User: How can a nanobody grip a mostly helical surface where nonpolar side chains lie among charged and polar ones? The target is a WXG100 family type VII secretion target from Mycobacteriaceae.

Target sequence: MATSISAVEASQPARLVSAAADVGAMASQLDHLITTQRESIAELRDGWTGGAADAAIARGEQNLAVQEALRDKLHALQGVLASGGGQLNSARTALLDMVGDLRGQGWEISDDGVTTPPPNLSEAFRSVPQAYTLLIQRLLETYDVIDDETAHTFPIFEPGG

Starting nanobody: QVQLQESGGGSVQAGGSLKLSCAASGRTSSILLMGWFRQAPGQDREFVATISFDGGTNYADSVKGRFTISRDNAKNTGYLQMNSLKPEDTAVYYCAALLIASGRRLEDAVYWGQGTQVTVSS

Backbone model:
Amino acid sequence: MATSISAVEASQPARLVSAAADVGAMASQLDHLITTQRESIAELRDGWTGGAADAAIARGEQNLAVQEALRDKLHALQGVLASGGGQLNSARTALLDMVGDLRGQGWEISDDGVTTPPPNLSEAFRSVPQAYTLLIQRLLETYDVIDDETAHTFPIFEPGG
Amino acid sequence: QVQLQESGGGSVQAGGSLKLSCAASGRTSSILLMGWFRQAPGQDREFVATISFDGGTNYADSVKGRFTISRDNAKNTGYLQMNSLKPEDTAVYYCAALLIASGRRLEDAVYWGQGTQVTVSS
């Protein structure tokens, strides 16, 4: 997908960073719950013997394993959101600041990043429009790469091949 | 702010070669373009060559084919290789750097070195 200046401007990668904080808080709450349950199983093991006790402990340990797997998934998700969201937000800010500065000085900039300078550009600066075009297009490409890498950290499988 | 220090000037006979260097310090990550200008006594400062951060070059017609501009981004240093020098190349050579304009006009974002003398004798 070709990313454009208007698409980057409409994006809200800071919300991915906020979501990472929320997911982190969920993982922490689950970790506290797991700790409490571990303590309860340890107390049960110390004070209760027999077939019913063995069965209760085994079920509790199975339930804990499921919760630990979920906590690990929440930590992985937190990492992806924080890293990808932060990098996308940095790339967005760099792009929009540069484009805004140039437009404020009378430059025309197409949505795909091609620059046209104000009139009367000195001969010495003849390569500046192409240099800015390349810089802007590299920022757009950087945004695409980060977005694609962030998407590829989640398992996405087509059913039935 | 960027500071520029030229070196490599001197005297040579016509047909000789010199290599100028320009070391940049300060906000070097903001340098969009580096270049060389020259000024002979009683003349206006004249564009010689520029190189953008992506390697794109531009040369004054009077030096094409004889001068080669290059840059080393890791050292923040620009170079001007001057071959087949002529007496009319005699001038003070100034390094210039154009920073990414941050709310400023292009002309106001150019920073200059102090100059190095090149003298080409017959």
């Amino acid at each position: 997908m070709a990313t454009s200046i208007s698409a980057v401007e409409a994006s809200q990668p800071a919300r991915l960073v906020s979501a990472a904080a929320d997911v982190g808080a969920m993982a922490s709450q689950l970790d506290h719950l797991i700790t409490t349950q571990r303590e309860s199983i340890a107390e049960l093991r110390d004070g209760w013997t027999g077939g019913a006790a063995d069965a209760a402990i085994a079920r509790g340990e199975q339930n804990l394993a499921v919760q630990e797997a979920l906590r690990d998934k929440l930590h992985a998700l937190q990492g992806v959101l924080a890293s990808g969201g932060g990098q996308l937000n940095s790339a967005r800010t760099a792009l929009l600041d540069m484009v805004g500065d140039l437009r404020g000085q009378g430059w025309e900039i197409s949505d795909d990043g091609v620059t046209t300078p104000p009139p009367n550009l000195s001969e010495a600066f003849r390569s500046v429009p192409q240099a800015y075009t390349l810089l802007i297009q590299r920022l757009l490409e950087t945004y695409d790469v980060i977005d694609d890498e962030t998407a590829h950290t989640f398992p996405i499988f087509e059913p039935g091949g | 702010q960027v500071q520029l220090q030229e070196s490599g000037g001197g005297s040579v006979q016509a047909g000789g070669s010199l290599k100028l260097s320009c070391a940049a310090s300060g906000r070097t990550s903001s340098i969009l373009l580096m270049g060389w200008f020259r000024q002979a006594p009683g003349q206006d400062r004249e564009f010689v060559a520029t190189i953008s951060f992506d390697g794109g070059t531009n040369y004054a017609d009077s030096v094409k084919g004889r001068f080669t501009i290059s840059r080393d981004n890791a050292k923040n240093t620009g170079y001007l290789q001057m071959n087949s020098l002529k007496p009319e190349d005699t001038a003070v050579y100034y390094c210039a750097a154009l920073l990414i304009a941050s709310g400023r006009r292009l002309e106001d974002a150019v920073y200059w070195g102090q100059g190095t003398q090149v003298t080409v004798s017959s």

Reply: It has to cover greasy surface without stranding polar groups away from water. Every structure and binding outcome here is computed from a modeled interface, not measured. Numbering is sequential along each chain, not an antibody scheme.

Initially, CDR1's L32 rests on target A131 and Y132, CDR2's F53 and D54 cover target A131, L134 and L135, and framework F37 and F47 meet target A124. CDR3's L98, L106 and V110 gather around target F125.

User: What's the binding verdict on I100P+S102V?

Reply: Unfavorable: weaker predicted binding. In the starting CDR3, I100 lies against target L135 and S102 grazes target D101. The variant cannot be placed reliably, so contacts do not explain the loss. The start remains the current lead.

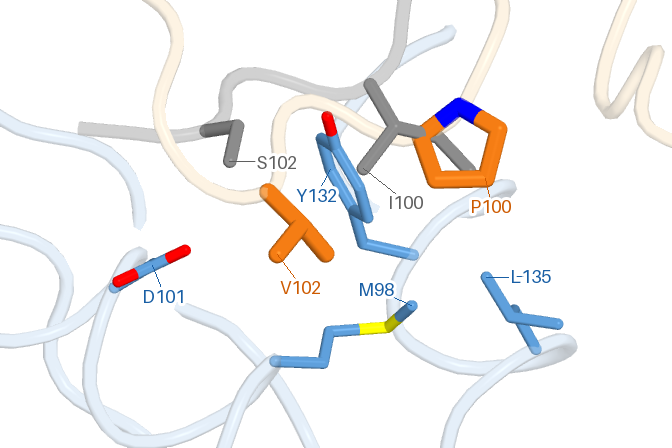
I100P+S102V near target M98, D101, Y132 and L135, with old side chains gray, new ones orange and target residues blue. The close-ups each come from a single predicted structure, whose polar contacts are dashed; the discussion ignores those that don't recur across predictions.

User: How would L33S change engagement with the target?

Reply: It greatly weakens predicted engagement. This CDR1 leucine only brushes target A124, F125, S127 and V128, yet serine leaves no dependable pose. Its nonpolar bulk may support the binding surface.

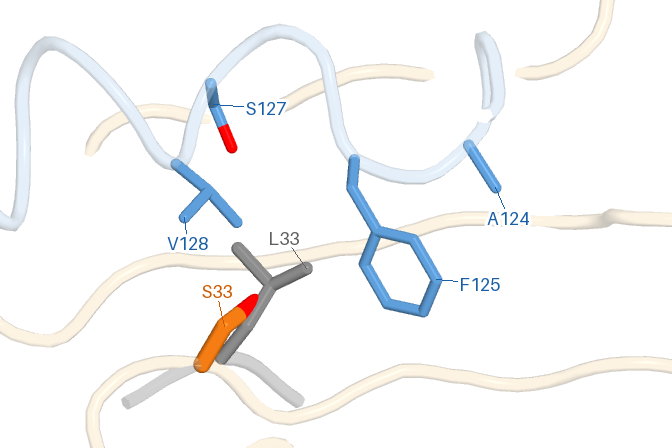
L33S beside target A124, F125, S127 and V128.

User: What is the net effect of S52T+L98K?

Reply: A net gain in predicted binding, making this the current lead. In CDR2, S52 only skims target A131, whereas threonine, with its extra methyl, fits against S127, V128 and A131. In CDR3, lysine gives up L98's packing on target F125 and V128.

Binder L33 now meets target F125, and binder T50 hydrogen-bonds to target A124's backbone, while binder L32 and V110 lose some packing. Threonine plausibly helps, but this step isolates neither substitution.

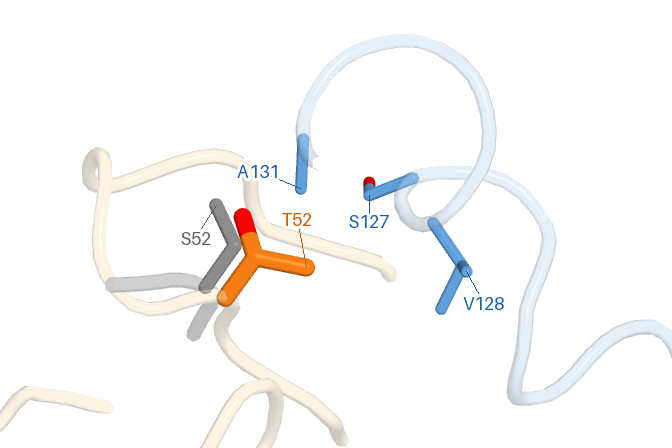
S52T beside target S127, V128 and A131.

User: What does T52A+D54E do to the strength of the complex?

Reply: It weakens the modeled complex sharply. Alanine keeps only glancing contact with target S127 and A131, and the longer glutamate retains target L134 but loses A131. Binder T50's hydrogen bond also disappears, suggesting that CDR2 sits less snugly despite new contacts elsewhere.

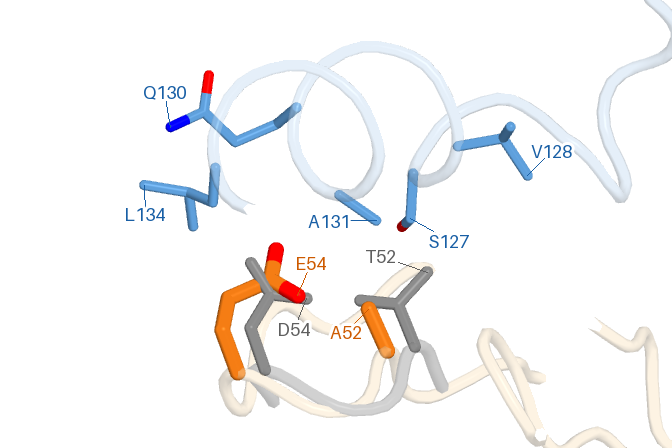
T52A+D54E with target S127, V128, A131 and L134.

User: After A101V, does binding go down?

Reply: No, it is predicted to stay about level. This CDR3 alanine's backbone hydrogen-bonds to target Y132, while valine finds no consistent partner. The contacts do not explain why that costs so little. The current lead keeps alanine.

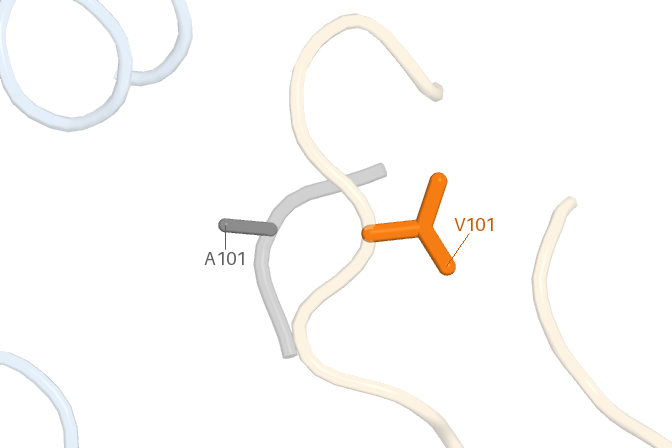
A101V, with the old binder laid onto the new pose and no target residue near enough to draw.

User: Is Y59D tolerated without loss of affinity?

Reply: Yes, with predicted affinity essentially unchanged. Both residues at this CDR2 position only graze target E123, probably too marginally for the added charge to matter. Tyrosine stays.

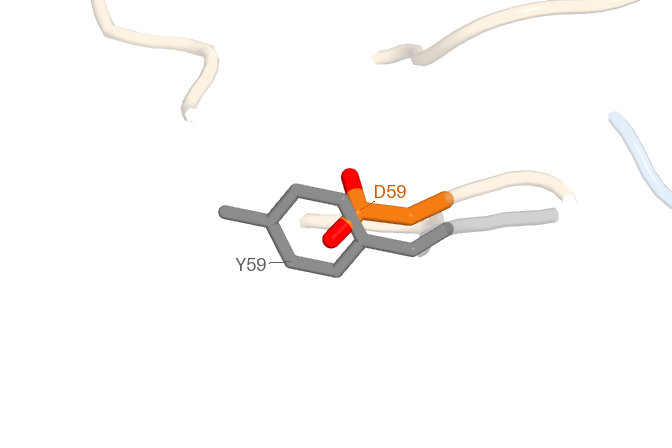
Y59D, with no target residue close enough to show.

User: What's the verdict on T52S+L106Q?

Reply: Unfavorable: weaker computed binding. CDR3's L106 rests on target L121 and F125. Glutamine keeps F125, reaches target W107 and hydrogen-bonds to target Q105 and Y132, but serine loses threonine's hold on target S127, V128 and A131. New hydrogen bonds need not offset lost packing, although either substitution could be responsible.

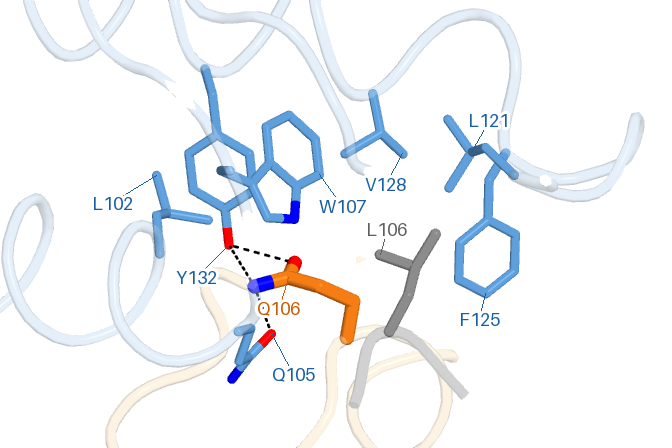
L106Q among target Q105, W107, L121, F125 and Y132.

User: How would L32M+T50M change engagement?

Reply: It weakens predicted engagement severely. Binder L32 nestles against target V128 and Y132, and binder T50 both touches and hydrogen-bonds to target A124. Methionine is flexible and lacks threonine's hydroxyl, which may matter, but the variant's placement is uncertain.

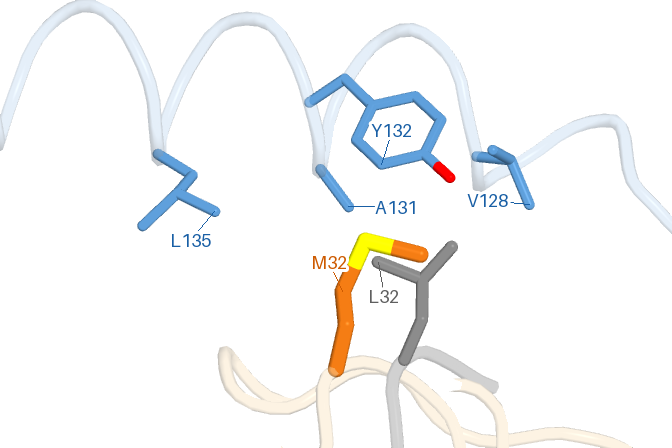
L32M near target V128, A131, Y132 and L135.

User: And the net effect of L32I+T50I?

Reply: A large net loss in predicted binding, again without a trustworthy pose. Isoleucine moves the branch point at binder position 32, and at 50 keeps threonine's branching without its hydroxyl. Losing the bond to target A124 could explain both pairs, as could disturbing binder L32.

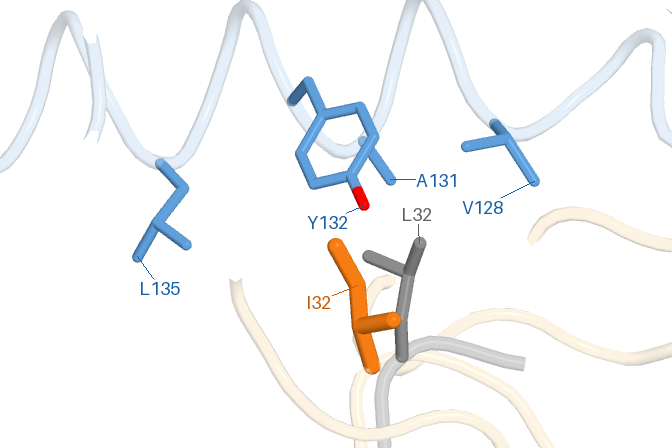
L32I near target V128, A131, Y132 and L135.

User: What does L33H do to the complex?

Reply: It greatly weakens it in the prediction. Leucine leans on target F125, whereas the histidine variant has no convincing placement. Since serine also fares badly, nonpolar character seems to matter beyond size.

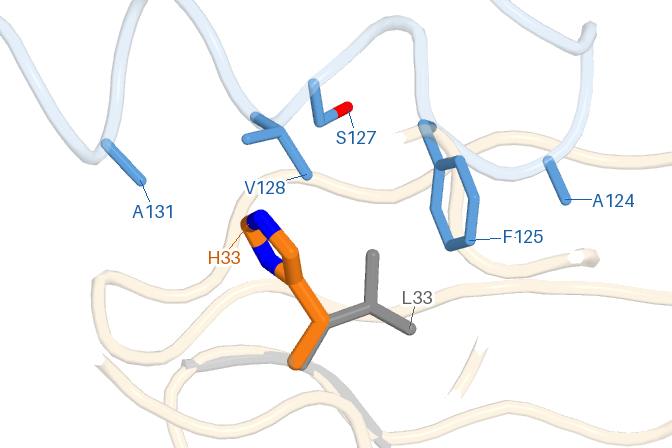
L33H laid onto the earlier design's pose, near target A124, F125, S127 and V128.

User: Does binding drop after Y59K?

Reply: No, predicted binding stays about level, and the current lead stands. Lysine, like tyrosine, just brushes target E123, while binder L106 picks up target W107. Neither charge helps at 59, suggesting a peripheral position.

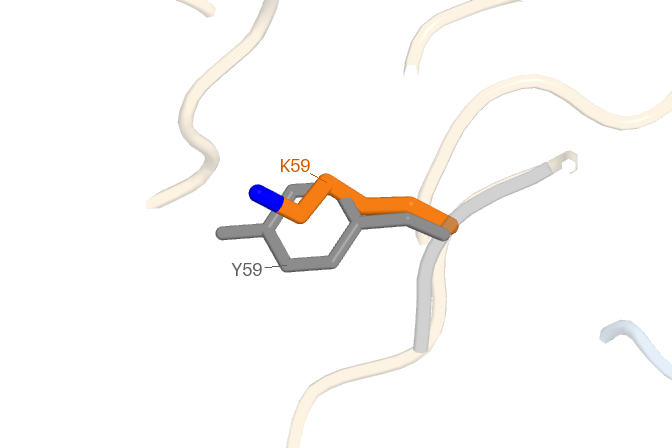
Y59K, with no target residue within drawing range.

User: Is L33P+R104D tolerated?

Reply: No, much predicted affinity is lost. Beforehand, binder L33 contacts target F125 and CDR3's R104 skims target Q105. Afterward, the arrangement is unresolved. This fits the earlier sensitivity of L33, although the charge reversal may contribute.

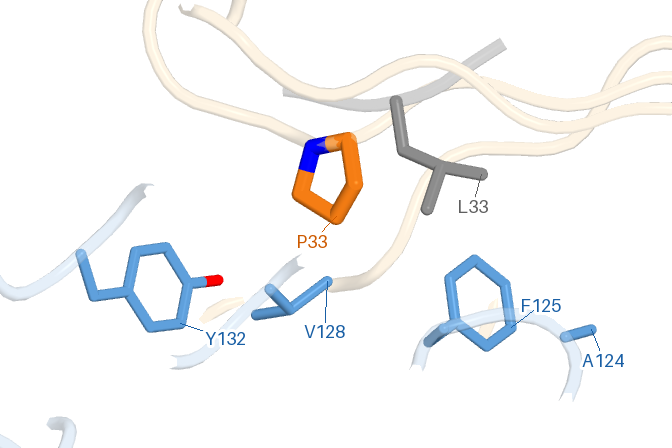
L33P beside target A124, F125, V128 and Y132.

User: What's the binding verdict on T52I?

Reply: Unfavorable: much weaker predicted binding. Isoleucine keeps target S127 and A131 but trades V128 for Q130, and binder L33, T50 and D54 each lose packing. Replacing a hydroxyl with a larger, greasy group may nudge the neighboring surface out of register.

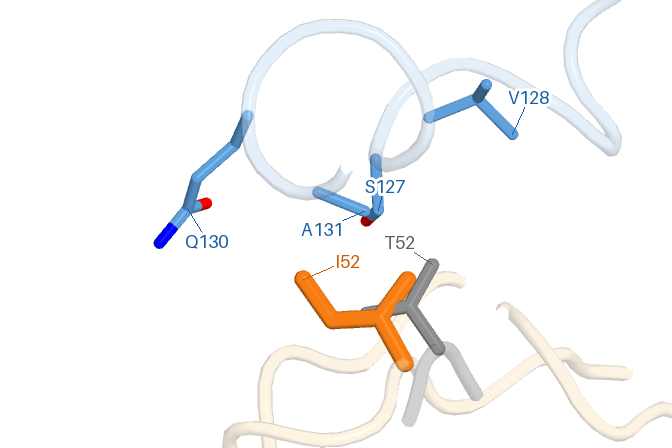
T52I among target S127, V128, Q130 and A131.

User: How would T50S+F53Y change engagement?

Reply: It is expected to weaken engagement greatly. In the current lead, T50 holds target A124 and F53 covers target A131, L134 and L135. Removing a methyl from one or adding a hydroxyl to the other could spoil nonpolar contact, but no reliable pose distinguishes these explanations.

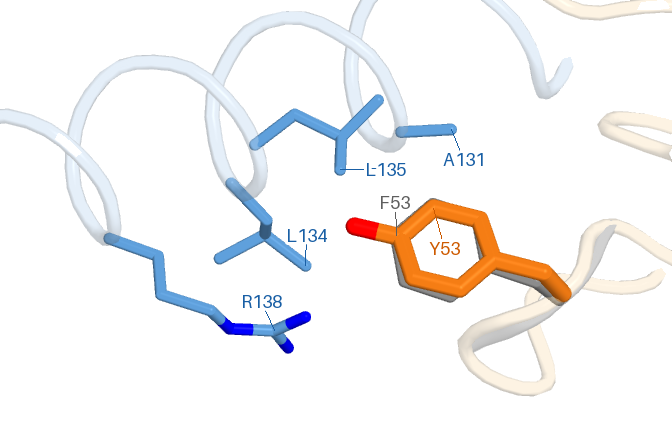
F53Y near target A131, L134, L135 and R138.

User: What is the net effect of D54N+I100P?

Reply: A large net loss in computed binding. Binder D54 lies against target A131 and L134, and binder I100 against target L135. The pair removes a charge and constrains CDR3's backbone, but with the variant's position uncertain, the cause stays open.

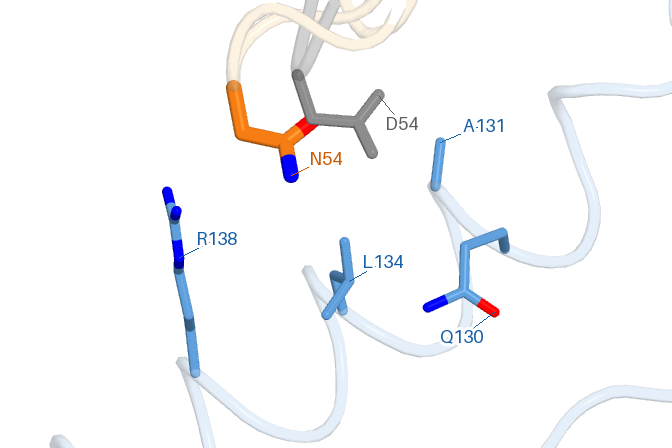
D54N near target Q130, A131, L134 and R138.

User: What does V110L do to the strength of the complex?

Reply: It strengthens the modeled complex and joins the current lead. Valine hardly reaches target F125, while the longer leucine settles against it, presumably covering more of the ring. Elsewhere in CDR3, E107 gains contact with target F125 and L106 with target V128, and the backbone hydrogen bond to target Y132 passes from A101 to I100.

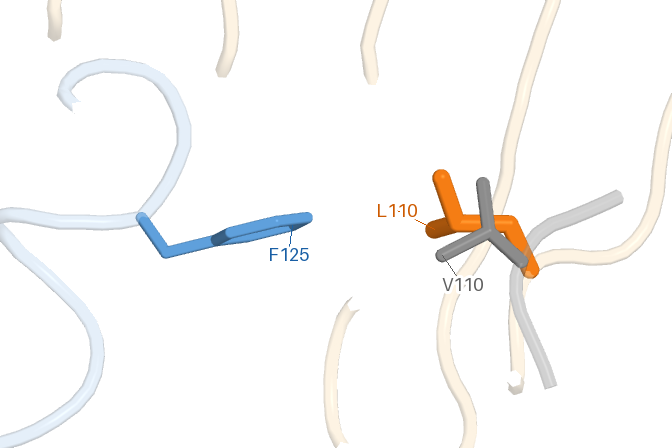
V110L beside target F125.

User: After I100P+A101V, does binding go down?

Reply: No, predicted binding goes up, and both substitutions are kept. Proline loses isoleucine's contact with target M98 but preserves L135 packing and the backbone bond to target Y132. Valine reaches target M98 and D101, where alanine has no lasting contact, and binder S102's backbone bonds to target D101.

Earlier, I100P appears in losing pairs and A101V alone is neutral. Proline may orient valine, or V110L may prepare the loop, but neither idea is isolated.

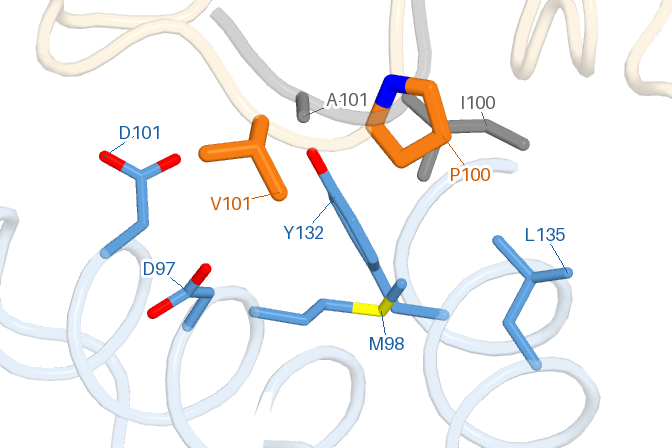
I100P+A101V with target D97, M98, D101, Y132 and L135.

User: Which design is best overall?

Reply: The one carrying S52T+L98K+I100P+A101V+V110L, with far better predicted binding than the start and a confidently modeled interface.

Final sequence: QVQLQESGGGSVQAGGSLKLSCAASGRTSSILLMGWFRQAPGQDREFVATITFDGGTNYADSVKGRFTISRDNAKNTGYLQMNSLKPEDTAVYYCAAKLPVSGRRLEDALYWGQGTQVTVSS

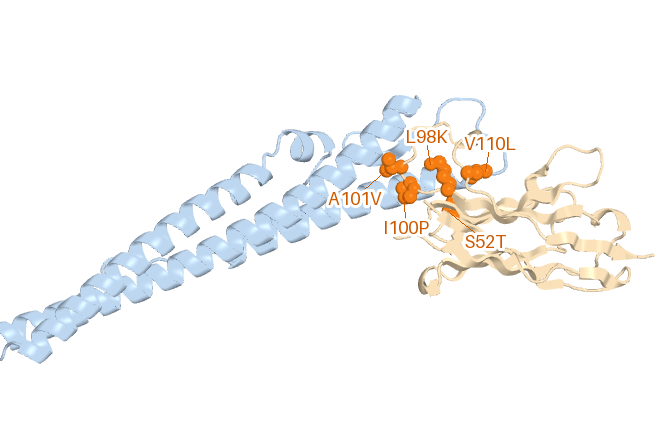
The whole final complex, target pale blue and binder pale orange, with side chains that differ from the start as orange spheres.

User: What does this target want from a binder?

Reply: The predictions favor closely fitted nonpolar cover. Binder leucines 33, 106 and 110 surround target F125, while binder L32 and F53 cover the helix bearing target A131, Y132 and L135. Small, branched threonine suits binder positions 52 and 50, the latter bonding to target A124's backbone. Evidence for binder positions 32, 50, 53 and 106 comes only from paired substitutions.

In CDR3, they favor P100 with V101 in the L110 background, reaching target L135 and M98. The loop's backbone bonds to target D101, Q105 and Y132, and binder K98 also bonds to that tyrosine.

They disfavor polar replacements for binder L33, isoleucine's bulk at 52, and the pairs that shrink T52 or replace T50. Adding either charge at binder position 59 offers no predicted benefit.